A worked example: redesigning a minibinder against a copper chaperone

The target is the copper chaperone PCu(A)C from Sphingomonas, shown here by a sequence that may be only one domain of it.

Target sequence: MRYLANLLPLLMITGCGSPAAPEVMVTEVWARAVAPGQTTGAVYMTIANKGDDGDRLLAAKASVAPSAMLHRSTTTNGIVSMEMVKSLDIPAHGKAVLAPGGTHLMMTGLTVPLSPGDRFFVDFTFERSGHQTASGKVAVAGAR

Starting binder, the first reference: PKLTVEIWKRLNERTGRPWYQVNPTFVDDDGNVDKDTMKLDEDENRALLSLGAFLDAKDLVLNAAAKAGPGDLVARFIFEGPAARVVLAQLRQ

A model of the two together, with the target as the first chain:
């Protein structure tokens, strides 16, 4: 009787600690009102990360527009510049803020006006956290 | 495609009042260039606020324009891809 004592060690025992990971949450999603005939708009938000590791926003898609892209405005030597941003870093234990005069999600191809109080959705693609959806609201003209 | 929109502060030498020139330059994917020159309304604050709100930079543009001298560049906006065509069409309305 030969012992089959060669148990393949089922080394499923991983350490108790989880690898560092992001914990992103999108809040305060809003857009400015968009008048009839206007085909561009902007979406703003706060993206918090409670996790021990950073994340990156790669893309976002607003339910009310066929196209959306990240843009950032800066002022250098008294000159305002705005250009496309390919991604947005969300630091560990920190946040990224998209606000007027800074980083925003620019919508293009709008075919209907956006009135104050209207609601919409934004679909996000994060490098680490994957896909998320948040609801947003159209703010009163001149607000913020 | 690529759209560059520049806003320049100018001086009306007859009246001594500033005015603003908006210069869009559009380059299509074949390298063809389409340039234009637009003059904003004499109501400086209203015209700048309307343009700034459209380009999502109203307070930045207004503040930069107030600090600029005649002949200064106030702002440069760069749009790439589908946004370039959309913004150009909106400016021309």
């Amino acid at each position: 009787m030969r012992y089959l004592a060669n148990l393949l060690p089922l080394l499923m025992i991983t350490g108790c600690g989880s690898p560092a990971a992001p914990e992103v949450m999108v809040t305060e999603v809003w857009a400015r009102a968009v008048a009839p005939g206007q085909t561009t708009g902007a979406v703003y938000m706060t993206i918090a990360n409670k996790g021990d590791d950073g994340d990156r926003l790669l893309a976002a898609k607003a339910s009310v527009a066929p196209s959306a892209m990240l843009h950032r405005s800066t002022t250098t030597n008294g000159i305002v510049s705005m250009e496309m941003v390919k991604s947005l870093d969300i630091p560990a234990h920190g946040k990224a803020v998209l606000a007027p005069g800074g980083t925003h999600l620019m919508m293009t191809g709008l075919t209907v006006p956006l009135s104050p109080g209207d609601r919409f959705f934004v679909d996000f693609t994060f490098e680490r956290s994957g896909h998320q959806t948040a609801s947003g609201k159209v703010a009163v003209a001149g607000a913020r | 495609p690529k759209l560059t929109v520049e806003i320049w502060k100018r001086l009306n030498e007859r009246t001594g009042r500033p005015w603003y020139q908006v210069n869009p330059t559009f380059v299509d994917d074949d390298g063809n260039v389409d340039k234009d020159t637009m003059k904003l309304d004499e109501d400086e604050n209203r015209a700048l606020l309307s343009l700034g709100a459209f380009l999502d930079a109203k307070d930045l543009v207004l503040n930069a324009a107030a600090k600029a001298g005649p002949g200064d560049l106030v702002a440069r906006f760069i749009f790439e891809g589908p946004a370039a065509r959309v913004v150009l069409a909106q400016l021309r309305q």

No laboratory measurement of binding supports anything below: the structures and the outcomes alike were computed, and they should be read as predictions.

The first candidate carried two replacements in the binder, D56S and A75E. Together they were predicted to be severely damaging, and the reference was kept. In the reference, D56 on helix 2 formed a salt bridge with target R32 and hydrogen bonds with target Y44 and H104, while A75 on strand 4 sat against target V80. The model gave no reliable placement for the candidate. Serine is shorter than aspartate and carries no charge, so it probably could not replace those polar contacts, but the pair does not show how much of the loss belongs to A75E.

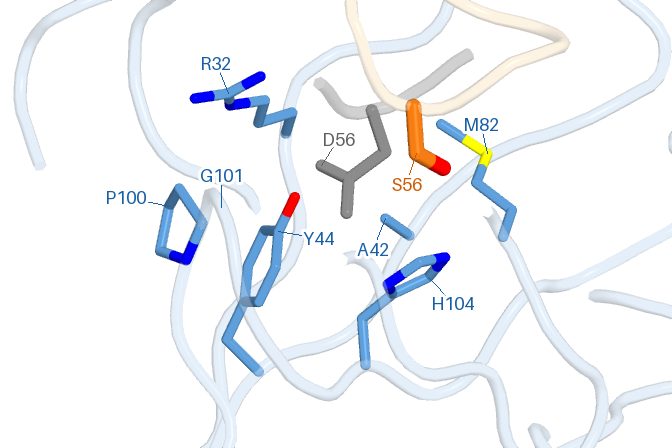
Close-up of D56S near target residues R32, Y44, G101 and H104, with the old side chain in gray, the new one in orange and the target in blue. Only one of the repeated predictions is pictured each time, with dashes for its possible hydrogen bonds; the text goes by what most predictions agree on, which may be fewer bonds.

The next candidate combined D56G with V86A. Predicted affinity again fell by a large margin, so neither replacement was carried forward. V86, on helix 3, had rested against target T39, T40 and T108. Glycine has no side chain with which to reach R32, Y44 or H104, which may account for much of the damage. Alanine also trimmed the contact surface at position 86, however, and this candidate cannot separate the two effects. Once more the binding pose was not trustworthy.

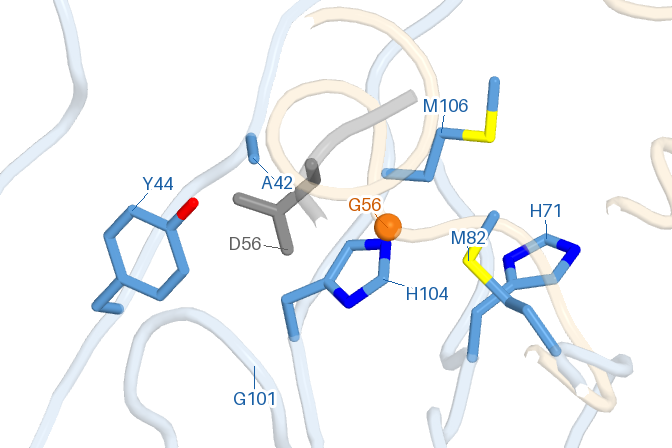
Close-up of D56G, laid onto the earlier design's pose, near target residues Y44, G101 and H104.

L73I and F79M were then tried together, and the pair was predicted to be damaging, though less drastically. The reference stayed as it was. L73, in the loop before strand 4, had touched target I79; isoleucine held no lasting contact there. M79 still lay against target M82 and M106, as F79 had. Elsewhere, D56 lost its salt bridge with R32 and gained a hydrogen bond with S73, L60 lost its contact with G101, and the backbone pairing of V74 with V80 disappeared. One possible reason is that a flexible methionine fills this site less firmly than a broad aromatic ring, but the share of each replacement is unknown.

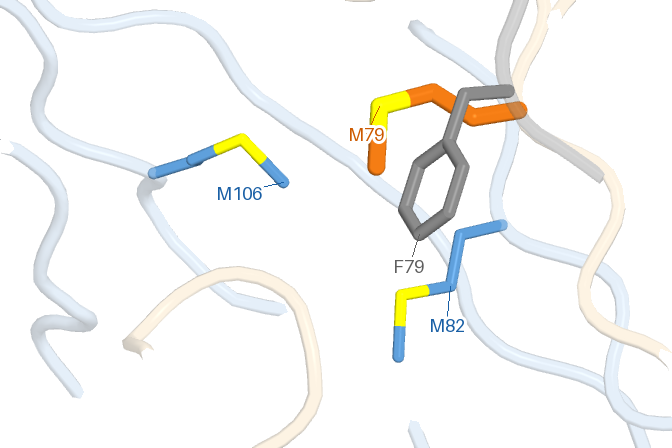
Close-up of F79M, with the old binder laid onto the new pose, near target residues M82 and M106.

L60M was a single replacement on helix 2, and it was predicted to be tolerated, with affinity essentially unchanged. It was not adopted. L60 had lain against target V80 and G101; M60 kept both and also reached S73 and T74. Leucine and methionine are both nonpolar and similar in size, which probably explains why the exchange mattered so little. The extra contacts brought no predicted benefit.

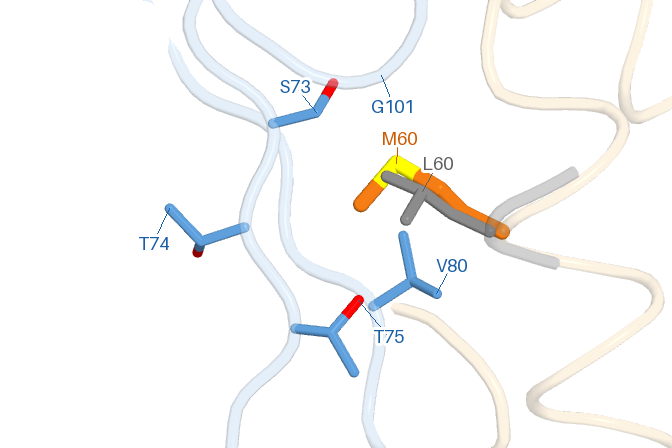
Close-up of L60M near target residues S73, T74, V80 and G101.

At the loop position facing target I79, L73W was tested alone. It was predicted to be highly damaging, and L73 was retained. The leucine had made a modest nonpolar contact with I79, whereas the tryptophan candidate had no dependable pose. Tryptophan is also nonpolar, so polarity is not the likely problem; its much larger side chain may simply not fit where leucine did.

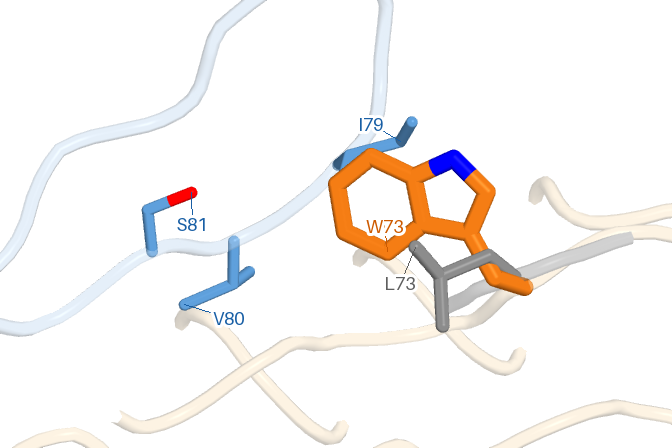
Close-up of L73W, laid onto the earlier design's pose, near target residues I79, V80 and S81.

A57S, on helix 2, and R76Y, on strand 4, came as a pair. Predicted affinity decreased greatly, and both were dropped. A57 had no lasting contact with the target. R76 was joined to target V80 and M82 through its backbone, not its side chain. Since any residue other than proline can in principle offer similar backbone bonds, the recorded contacts do not explain why this pair should do so badly, and no reliable pose was available to help.

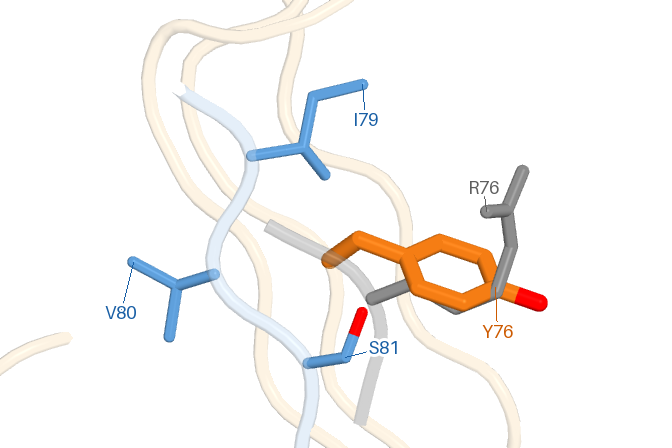
Close-up of R76Y, laid onto the earlier design's pose, near target residues I79, V80 and S81.

The candidate with A64M changed one small residue on helix 2. This too was predicted to be strongly damaging, and the alanine stayed. A64 made only light contact with target G78 and V80. Methionine is much longer, and the likeliest reading is that there was too little room for it so close to the target. The model did not place this candidate with confidence.

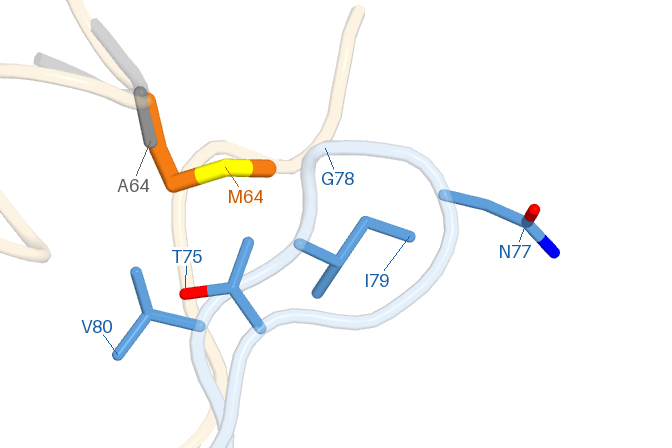
Close-up of A64M, laid onto the earlier design's pose, near target residues G78, I79 and V80.

A64L was next paired with V74I. The two were predicted to be badly damaging together, and the reference did not change. L64 did rest more fully against target G78 and V80, but I74 kept only light contact with G78, I79 and V80 in place of V74's backbone pairing with V80. L60 also lost G101, and A75 lost V80. The added bulk may have disturbed the surrounding fit, though which replacement was responsible remains open.

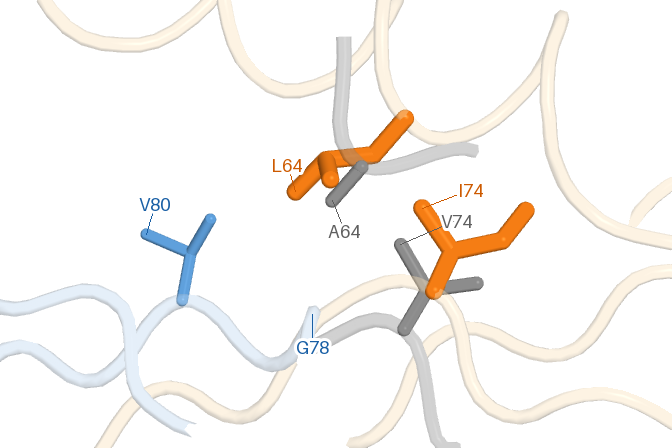
Close-up of V74I and A64L near target residues G78 and V80.

F79M returned in the following candidate, this time with Q90V on helix 3. Predicted affinity decreased plainly, and F79 and Q90 were both kept. M79 touched target H71 and M82 only lightly and lost M106. Q90 had rested against target Q38 and hydrogen-bonded with T39, through both its side chain and its backbone; V90 had no lasting contact. Valine's side chain cannot hydrogen-bond, so it suits this polar patch poorly, but the loss cannot be divided between the two positions.

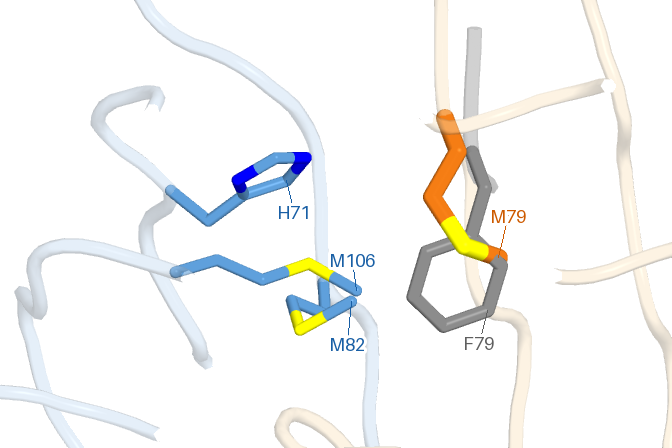
Close-up of F79M near target residues H71, M82 and M106.

F79Q, made on its own, put a polar side chain at the same strand position. It was predicted to be severely damaging and was discarded. F79 had lain against target M82 and M106, both nonpolar. Glutamine's amide is a poor partner for such a surface, which probably underlies the loss. The candidate had no pose firm enough to show new contacts.

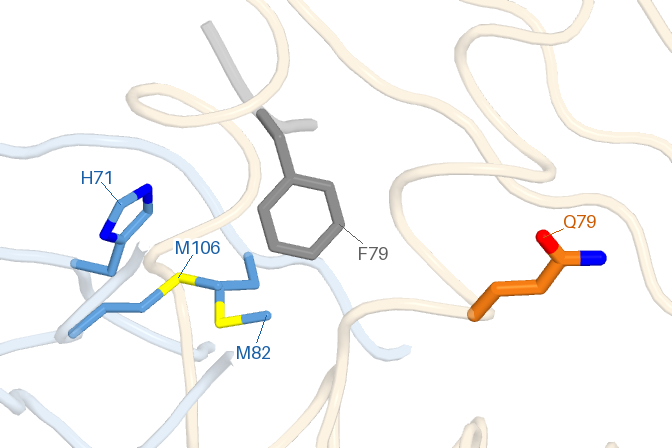
Close-up of F79Q, laid onto the earlier design's pose, near target residues H71, M82 and M106.

Beside F79 on strand 4, E80L was tried alone. It was predicted to be strongly advantageous, and it became part of the new reference. E80 had only brushed target M69 and M84, while L80 settled against M84. A charged side chain gains little beside methionine, whereas leucine is nonpolar, and this is the likely source of the improvement. Other contacts moved as well: L55 now met R32, and D56 gave up its salt bridge with R32 and its packing against Y44 but gained P100 and a side-chain hydrogen bond to the backbone of G101. Q90 lost its bond to the backbone of T39.

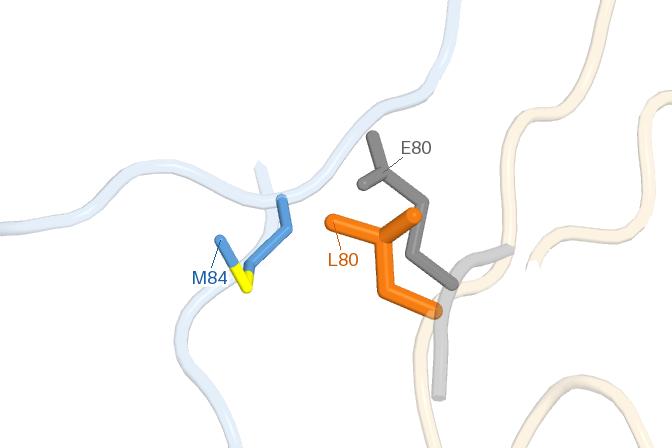
Close-up of E80L near target residue M84.

With E80L in place, D56F was tested. It was predicted to be very damaging, so D56 remained. In the current reference, D56 hydrogen-bonded with target Y44 and H104, touched P100, and bonded with G101 through both side chain and backbone. F56 kept the backbone link to G101 and lay against M82, H104 and M106, but the side-chain hydrogen bonds were gone. Phenylalanine cannot form them, and its new nonpolar contacts apparently did not compensate.

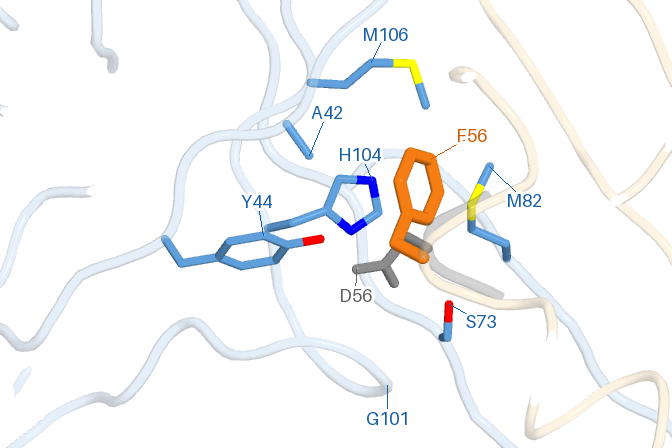
Close-up of D56F near target residues Y44, M82, G101, H104 and M106.

A75P was a single replacement in the middle of strand 4. Predicted affinity dropped heavily, and A75 was kept. The alanine sat against target V80, between V74 and R76, whose backbones pair with the target. Proline lacks a backbone N–H and is rigid, so it probably disrupted the strand. No credible pose came with it.

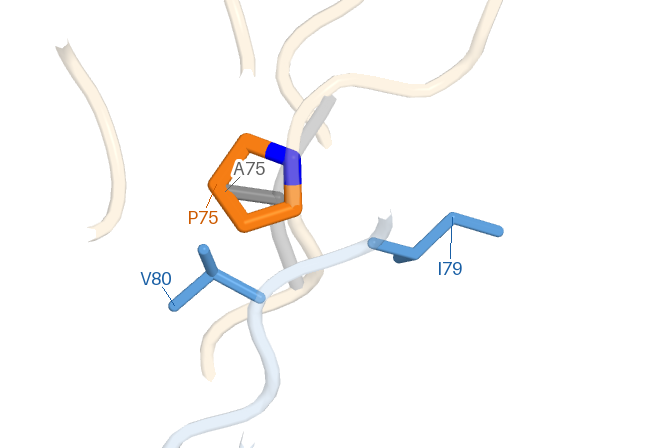
Close-up of A75P, laid onto the earlier design's pose, near target residues I79 and V80.

Two loop positions changed together in the candidate with L51F and L73R. The combination was predicted to be extremely damaging and was not carried forward. L51 had only grazed target Q38, while L73 lay against I79. Arginine's positive charge is a poor match for isoleucine, which may have contributed, but the part played by L51F cannot be judged, and the pose was too uncertain to help.

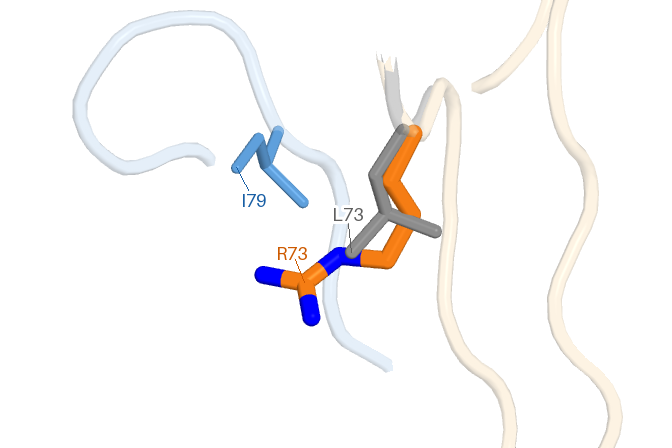
Close-up of L73R, laid onto the earlier design's pose, near target residue I79.

Position 51 was varied again in the candidate carrying L51K and Q90E. The pair was predicted to be advantageous, by a clear but smaller margin than E80L, and both replacements entered the reference. K51 had no lasting contact with the target. E90, in contrast, hydrogen-bonded with target T39 and T40, where Q90 had by then only skimmed T39. Glutamate's carboxylate is a good hydrogen-bonding partner for threonine hydroxyls, a plausible reason for the gain, though L51K was never tested apart from it. V86 also regained contact with T108, and P82 lost S67.

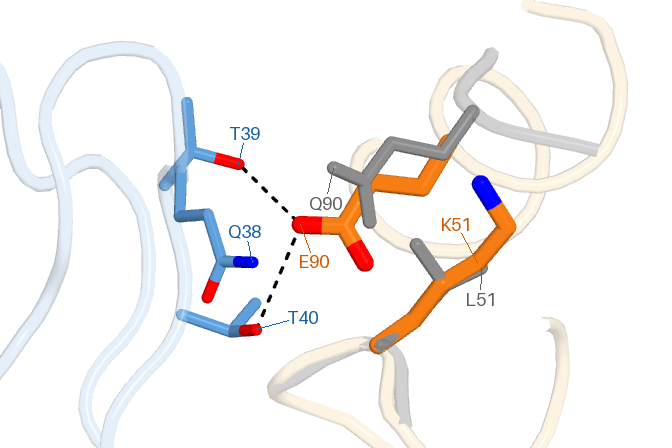
Close-up of Q90E and L51K near target residues Q38, T39 and T40.

V86A was then tried alone on helix 3. It was predicted to be tolerated, with no meaningful change in affinity, and V86 was retained. Both valine and alanine rested against target T108. Both are small and nonpolar, so the similar result is unsurprising. It also makes D56G the likelier cause of the earlier loss with V86A, although the reference had changed in between.

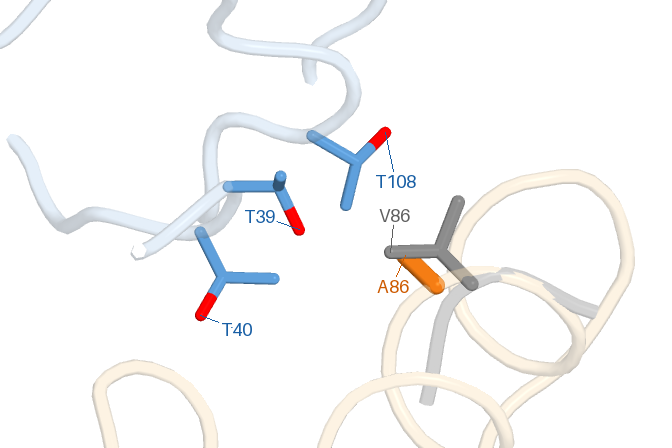
Close-up of V86A near target residues T39, T40 and T108.

The best design overall was therefore the starting binder with E80L, L51K and Q90E, and its predicted affinity was far above that of the start.

Final binder: PKLTVEIWKRLNERTGRPWYQVNPTFVDDDGNVDKDTMKLDEDENRALLSKGAFLDAKDLVLNAAAKAGPGDLVARFIFLGPAARVVLAELRQ

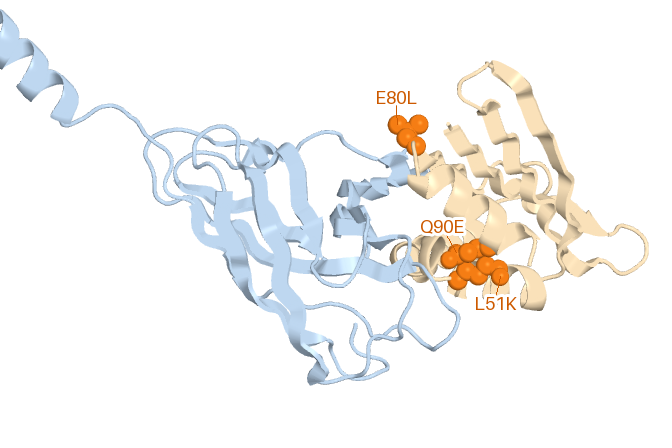
The whole final complex, with the target in pale blue, the binder in pale orange and the side chains that differ from the start as orange spheres.

Taken together, the predictions favor a binder that offers this target a nonpolar strand flanked by well-placed polar groups. Strand 4 carries much of the interface: the backbones of V74, R76 and I78 pair with target V80 and M82, and proline at position 75 is best avoided. Position 79 favors an aromatic side chain against M82 and M106. Glutamine there was strongly disfavored, and methionine appeared only in weaker pairs. Position 80 favors a nonpolar residue such as leucine beside M84, the clearest single gain.

On helix 2, position 56 favors aspartate, which can hydrogen-bond with Y44 and H104; serine and glycine failed in company, phenylalanine alone. The salt bridge with R32 seems dispensable, since the best designs lacked it. Position 60 accepts leucine or methionine, and position 64 favors a small residue, as methionine was disfavored alone and leucine in a pair. In the loop, position 73 favors leucine against I79, and tryptophan is to be avoided; the evidence against isoleucine and arginine is less direct. On helix 3, position 90 seems to favor glutamate facing T39 and T40, a lesson still tied to L51K, while position 86 needs only a small nonpolar side chain.